# Tuning a minibinder against a PinQ/PinR-type serine recombinase

The target is a PinQ/PinR-type serine recombinase from Enterobacteriaceae, possibly a single domain of it.

Target sequence: MSRVFAYCRVSTLEQTTENQRREIEAAGFAIRSQRLIEEHISGSVAASERPGFIRLLDRMENGDVLIVTKLDRLGRALLQIVGGDKLIIPFC

Starting binder sequence: PFSEKEIEYLLKTEDPEIAKMGFDEFLKQGAAKYAMIILVNFMDAGDAETVTKILEILAKHMQ

Predicted starting complex, target first:
Amino acid sequence: MSRVFAYCRVSTLEQTTENQRREIEAAGFAIRSQRLIEEHISGSVAASERPGFIRLLDRMENGDVLIVTKLDRLGRALLQIVGGDKLIIPFC
Amino acid sequence: PFSEKEIEYLLKTEDPEIAKMGFDEFLKQGAAKYAMIILVNFMDAGDAETVTKILEILAKHMQ
């Protein structure tokens, strides 16, 4: 079984962590709290400059799964999104 | 393989065509972490068209 990691970028105006965990689990993915990363940072900050995201990626190995939450407009464009606005990304 | 300067450029590019090329090459080289950085940049920019094309590239690598 592959490990499941989730990344949630949160603005200061949103409360998403508990809801995001429930949606991920409702979609059939068991996720440990240590693998759900919430980062309070502006969306204008490049992903390469986000310390939480970089540390998460450094922990992941081939075969692990990354779930990215809070996909504003993108969630409606992807038919493979599980749990509403979630994007499921297998690490190759 | 890309030089450090080329990697920095690819990780911060806003050009969809360069991003797609970089994403594809990073996956070919096993640099999944760099590829995911590119994807998240365009997801956060709200560029659904580019994200869709990047995900098509990812799907080819998963075959």

All structures and binding effects here are computational predictions, not laboratory measurements.

## Round 1: p.Leu58Tyr

With p.Leu58Tyr, predicted binding improves greatly over the starting design. Leu58, in binder helix 4, only grazes target Ile89 and Pro90. Tyrosine packs against both and hydrogen-bonds to the Pro90 backbone, while binder Met62 moves from target Pro90 to Cys92. A ring carrying a hydroxyl seems well suited to a strand offering both nonpolar side chains and backbone partners. This becomes the baseline.

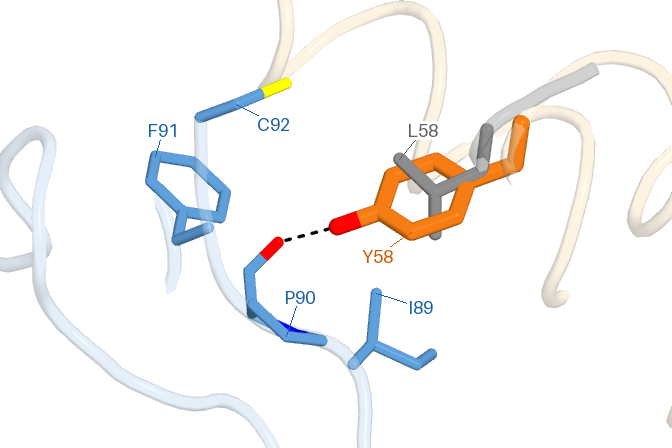
The p.Leu58Tyr site, with the old side chain gray, the new one orange, and target Ile89, Pro90, Phe91 and Cys92 blue. The close-ups each come from a single predicted structure, whose polar contacts are dashed; some don't hold up in repeat predictions, and the text doesn't count them.

## Round 2: p.Gly46Tyr

The p.Gly46Tyr variant is predicted to associate far less readily than the baseline. Binder Gly46 sits in a loop, brushing target Arg73 and Leu74. With tyrosine, a backbone hydrogen bond to target Lys70 appears, but the binder shifts, and its Ala32 and Met36 lose target Phe91. The loop may need glycine's small size or backbone freedom, and Gly46 stays.

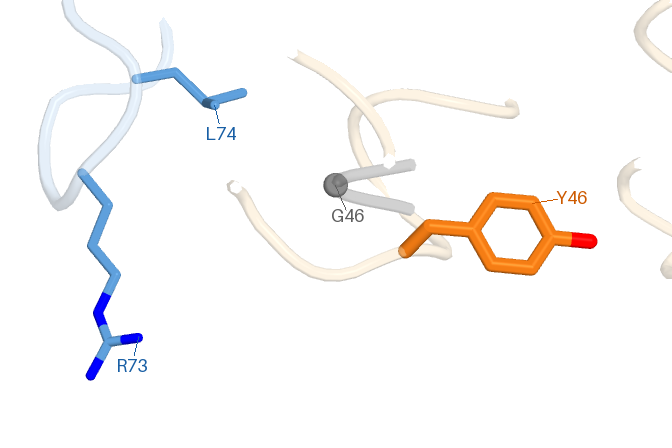
The p.Gly46Tyr site beside target Arg73 and Leu74.

## Round 3: p.Leu11Ile

The change is p.Leu11Ile, and the modelled hold on the target is looser. Either side chain reaches target Ser48 from binder helix 1, but with isoleucine, binder Lys12 stops packing against target Glu49, among other losses. Branching close to the backbone may alter how this helix sits. Leucine is kept.

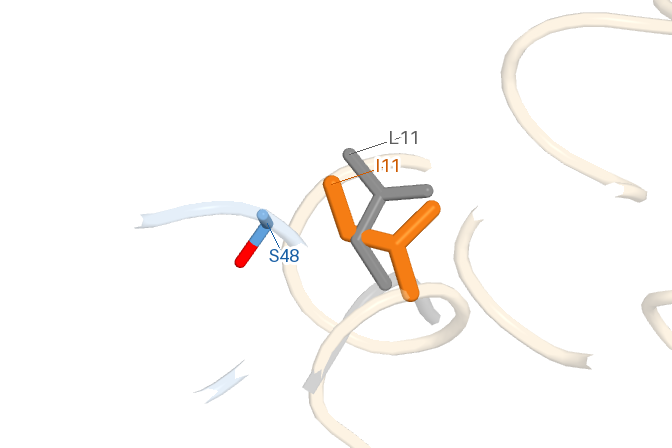
The p.Leu11Ile site beside target Ser48.

## Round 4: p.Leu27Gln

As far as predicted binding goes, p.Leu27Gln is highly detrimental. Neither residue makes a consistent target contact from binder helix 2, yet binder Leu11 and Lys12 lose target Ser48 and Glu49, salt bridge included. Leu27 plausibly supports the internal packing that positions helix 1, a job a polar amide would do poorly. The change is dropped.

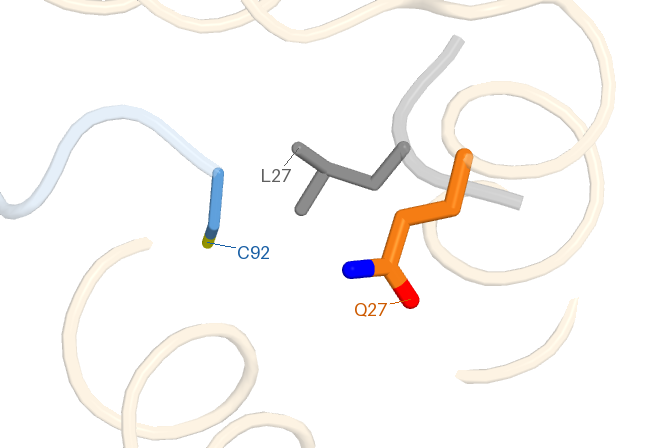
The p.Leu27Gln site, with target Cys92 drawn.

## Round 5: p.Ala32Val and p.Leu55Lys

With p.Ala32Val and p.Leu55Lys together, computed binding deteriorates. In binder helix 3, Ala32 rests on target Phe91, whereas valine finds no lasting partner. In helix 4, Leu55 packs against target Leu87, whereas lysine turns to target Gln80 and hydrogen-bonds there. The binder repositions, and its Met36 loses target Ile89 and Phe91. Lost hydrophobic packing is a likely cause, but neither change can be blamed alone. Both are discarded.

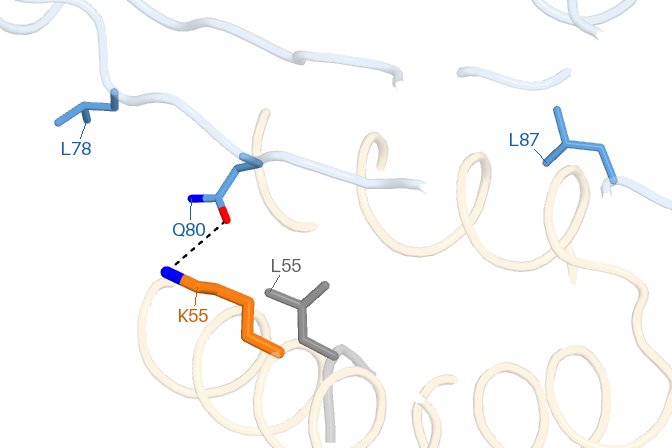
The p.Leu55Lys site with target Leu78, Gln80 and Leu87.

## Round 6: p.Lys12Ser

The p.Lys12Ser variant is expected to bind much less readily than the baseline. Lys12, in binder helix 1, forms a salt bridge with target Glu49. Serine, short and uncharged, holds no target contact, and binder Leu11 also comes off target Ser48. The charge pair appears to tether helix 1 to this target loop, and lysine remains.

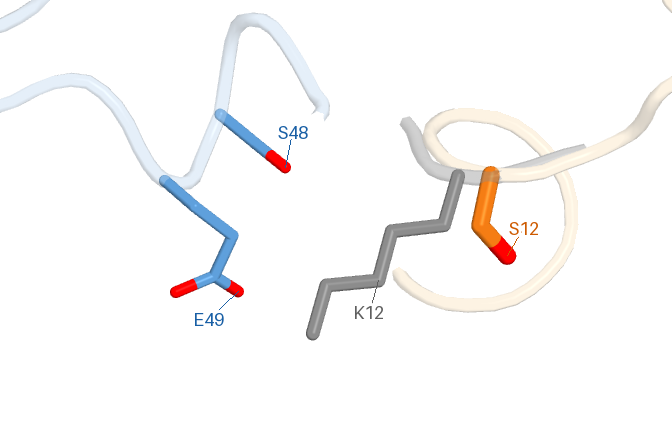
The p.Lys12Ser site with target Ser48 and Glu49.

## Round 7: p.Ile37Trp and p.Thr52Tyr

The changes are p.Ile37Trp and p.Thr52Tyr, and the predicted hold is far looser. Ile37, in binder helix 3, nestles among target Ala47, Ser48, Ile54 and Leu57, while Thr52, in binder helix 4, skims target Leu78. The variant cannot be placed reliably on the target, so its contacts are unknown. Tryptophan may overfill its site, though tyrosine could also be responsible. Neither is kept.

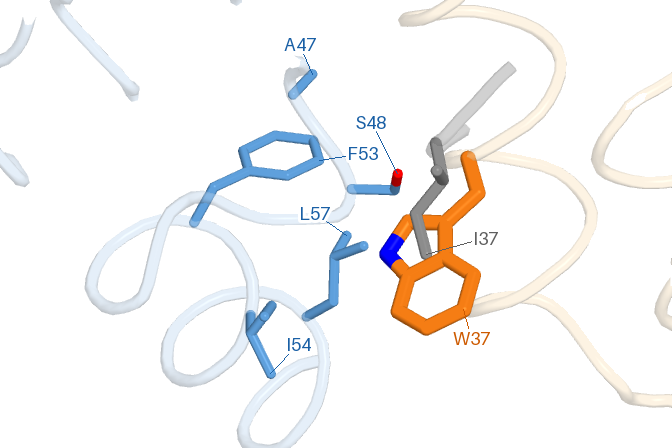
The p.Ile37Trp site with target Ala47, Ser48, Phe53, Ile54 and Leu57.

## Round 8: p.Ala32Thr

For predicted binding, p.Ala32Thr is strongly beneficial. Threonine preserves this helix 3 position's contact with target Phe91, adds packing against target Cys92 and hydrogen-bonds to that residue's backbone. The hydroxyl probably matters, though the similarly shaped valine of round 5 is no clean control because it came with another change. Thr32 joins Tyr58 in the baseline.

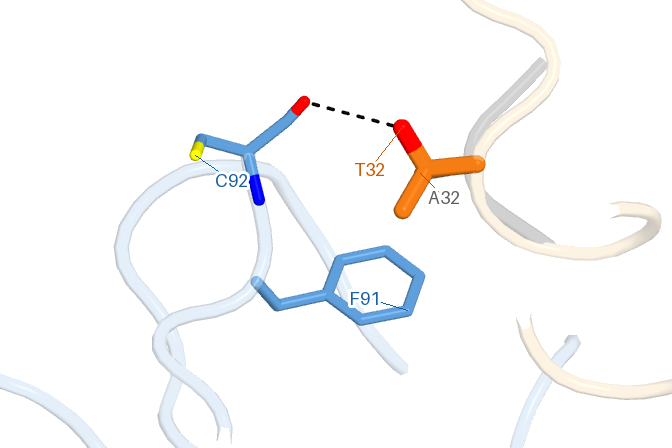
The p.Ala32Thr site with target Phe91 and Cys92.

## Round 9: p.Asn41Asp

With p.Asn41Asp, modelled binding deteriorates relative to the new baseline. Both residues hydrogen-bond from binder helix 3 to the backbone of target Ala47, and aspartate also packs there. However, binder Leu11 and Lys12 lose packing on target Ser48 and Glu49. An extra negative charge may be unwelcome beside a loop already carrying Glu49. Asparagine stays.

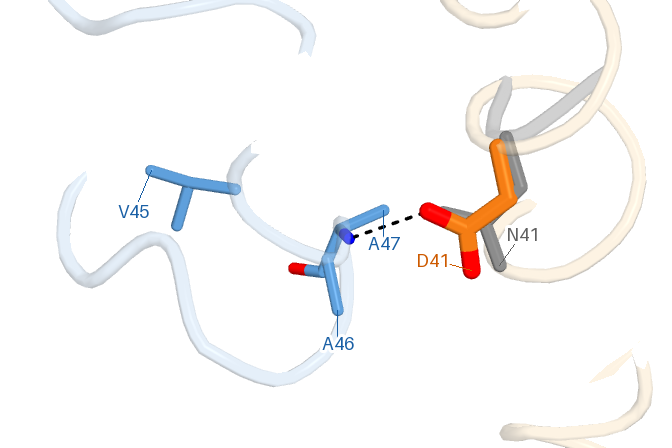
The p.Asn41Asp site with target Val45, Ala46 and Ala47.

## Round 10: p.Asp47Met

The p.Asp47Met variant is predicted to associate far less readily. Binder loop residue Asp47 has only marginal contact with target Leu74, and methionine has none that persists. Farther away, binder Thr32 loses its packing and hydrogen bond with target Cys92. The effect looks indirect, perhaps through the shape of the loop joining helices 3 and 4. The baseline stands.

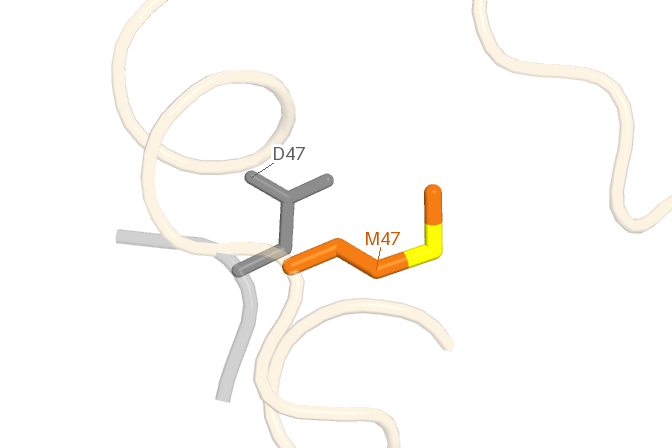
The p.Asp47Met site, with no target residue near enough to draw.

## Round 11: p.Leu11Val and p.Ile37Met

The changes are p.Leu11Val and p.Ile37Met, and the computed hold is about the same. Binder Val11 still meets target Ser48, and binder Met37 retains target Ala47, Ser48, Ile54 and Leu57, although binder Met36 loses target Leu66. Both swaps preserve nonpolar character, so each may be harmless, or their effects may cancel. The pair is not adopted.

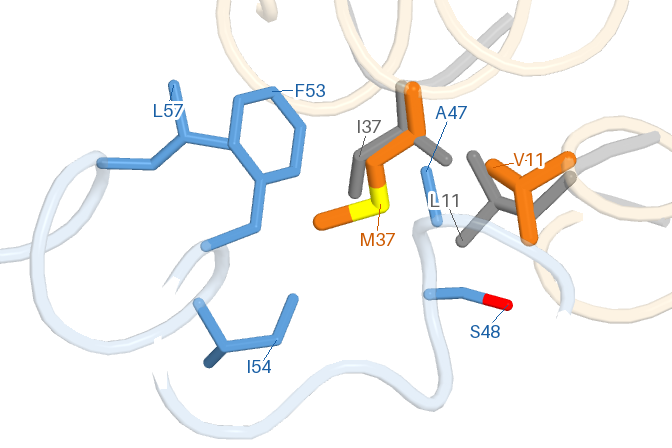
The p.Ile37Met and p.Leu11Val sites with target Ala47, Ser48, Phe53, Ile54 and Leu57.

## Round 12: p.Leu39Glu

As far as predicted binding goes, p.Leu39Glu is severely detrimental. Leu39, in binder helix 3, lightly touches target Leu87 and Ile89, and glutamate yields no dependable bound arrangement. Placing a charge in these nonpolar surroundings probably costs it water contacts with little in return. Leucine is retained.

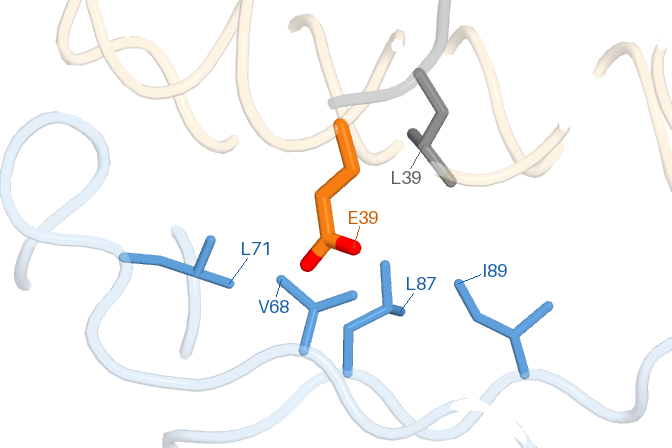
The p.Leu39Glu variant overlaid on the baseline pose, with target Val68, Leu71, Leu87 and Ile89.

## Round 13: p.Ala48Tyr

With p.Ala48Tyr, predicted binding deteriorates sharply. Ala48, in binder helix 4, just reaches target Leu74, Ala77 and Ile81. Tyrosine packs against target Leu74 and Leu78, but a backbone hydrogen bond between binder Asp44 and target Arg73 disappears. The ring may disturb how the helices sit despite its added contact. It is not kept.

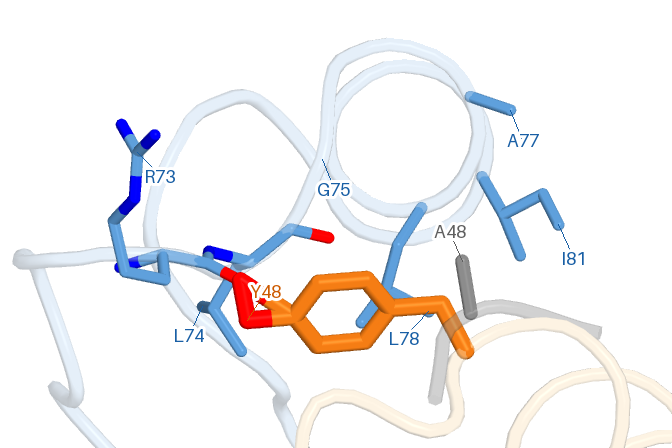
The p.Ala48Tyr site with target residues including Arg73, Leu74, Ala77, Leu78 and Ile81.

## Round 14: p.Ala48Glu

The p.Ala48Glu variant is modelled as binding far less readily than the baseline. Glutamate turns alanine's light touch on target Leu74 into packing, while binder Asp44 loses target Gly43 and its hydrogen bond with target Arg73. An aromatic and an acid both fare badly, suggesting that size is the shared problem. Alanine stays.

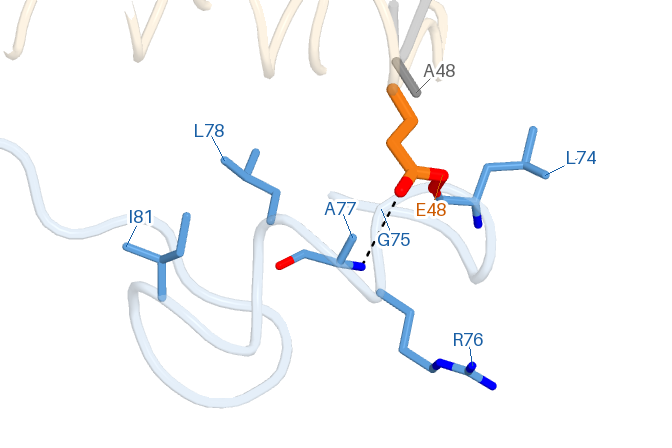
The p.Ala48Glu site with target residues including Leu74, Arg76, Ala77 and Ile81.

## Round 15: p.Leu39Arg

The change is p.Leu39Arg, and the expected hold is much looser. Leucine's glancing contact with target Leu87 and Ile89 again gives way to a complex too uncertain to interpret. With either charge faring poorly, binder position 39 seems to need a nonpolar residue, whether for the interface or the binder's own fold. Leu39 remains.

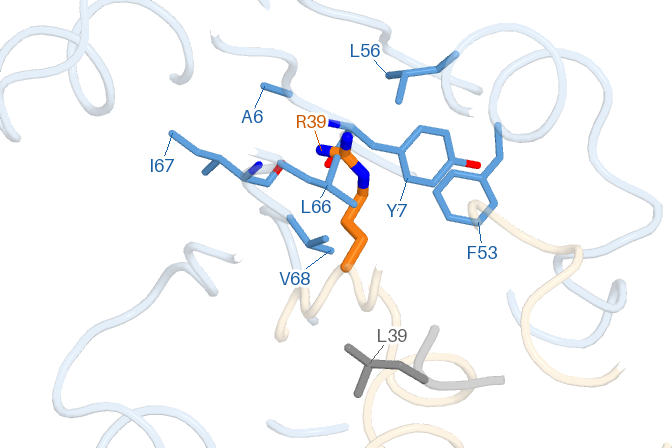
The p.Leu39Arg variant overlaid on the baseline pose, with target residues including Phe53, Leu66 and Val68.

## Round 16: p.Val51Ile

For computed binding, p.Val51Ile is strongly detrimental. Val51, in binder helix 4, grazes target Ile81. Isoleucine packs against target Leu78, but binder Leu55 loses target Leu87 and binder Asp44 loses target Gly43. Even one added carbon may be enough to displace neighbouring packing. Valine is kept.

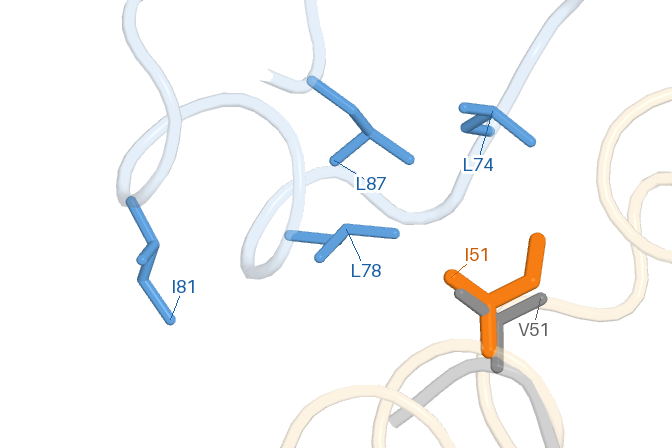
The p.Val51Ile site with target Leu74, Leu78, Ile81 and Leu87.

## Round 17: p.Glu25Gln and p.Ile37Met

With p.Glu25Gln and p.Ile37Met, predicted binding improves. Position 25, in binder helix 2, loses a negative charge but has no stable target contact before or after. Binder Met37 keeps target Ala47, Ser48 and Leu57 and trades Ile54 for Phe53, while binder His61 gains a hydrogen bond to the backbone of target Cys92. Flexible methionine may suit this patch, but it brings no net gain alongside p.Leu11Val in round 11 and is never tested alone. Both changes are carried forward, with the credit unresolved.

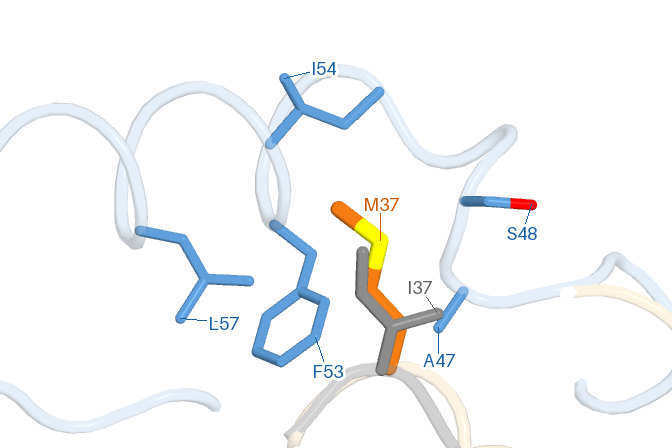
The p.Ile37Met site with target Ala47, Ser48, Phe53, Ile54 and Leu57.

## What this target wants from a binder

The best design combines p.Glu25Gln, p.Ala32Thr, p.Ile37Met and p.Leu58Tyr. It is predicted to bind far better than the start, with a confidently modelled interface.

Final binder sequence: PFSEKEIEYLLKTEDPEIAKMGFDQFLKQGATKYAMMILVNFMDAGDAETVTKILEIYAKHMQ

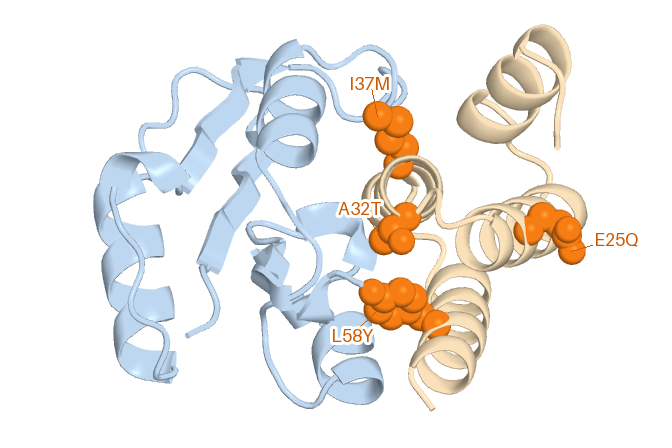
The final complex, with the target pale blue, the binder pale orange and the changed side chains as orange spheres.

The predictions favor a hydrophobic face on binder helix 3, where Met36, Met37, Val40 and Met43 cover target residues including Phe53, Leu57, Leu74, Ile89 and Phe91. Binder Leu55 extends that face onto target Leu87. The largest gains come from Thr32 and Tyr58, hydroxyl-bearing binder residues that both pack against the target's Ile89 to Cys92 stretch and hydrogen-bond to its backbone. That stretch ends the modelled chain, so it could look different in a longer protein.

Around this face, the favored designs keep specific polar partners: binder Lys12 for target Glu49, binder Asp44 for target Arg9 and Arg50, and a neutral binder Asn41 for the backbone of target Ala47.

The predictions also favor retaining binder Leu27, Gly46 and Asp47, despite their making little or no target contact. They disfavor a charge at binder position 39 and extra bulk at 48 or 51, where new local packing comes at the expense of established contacts.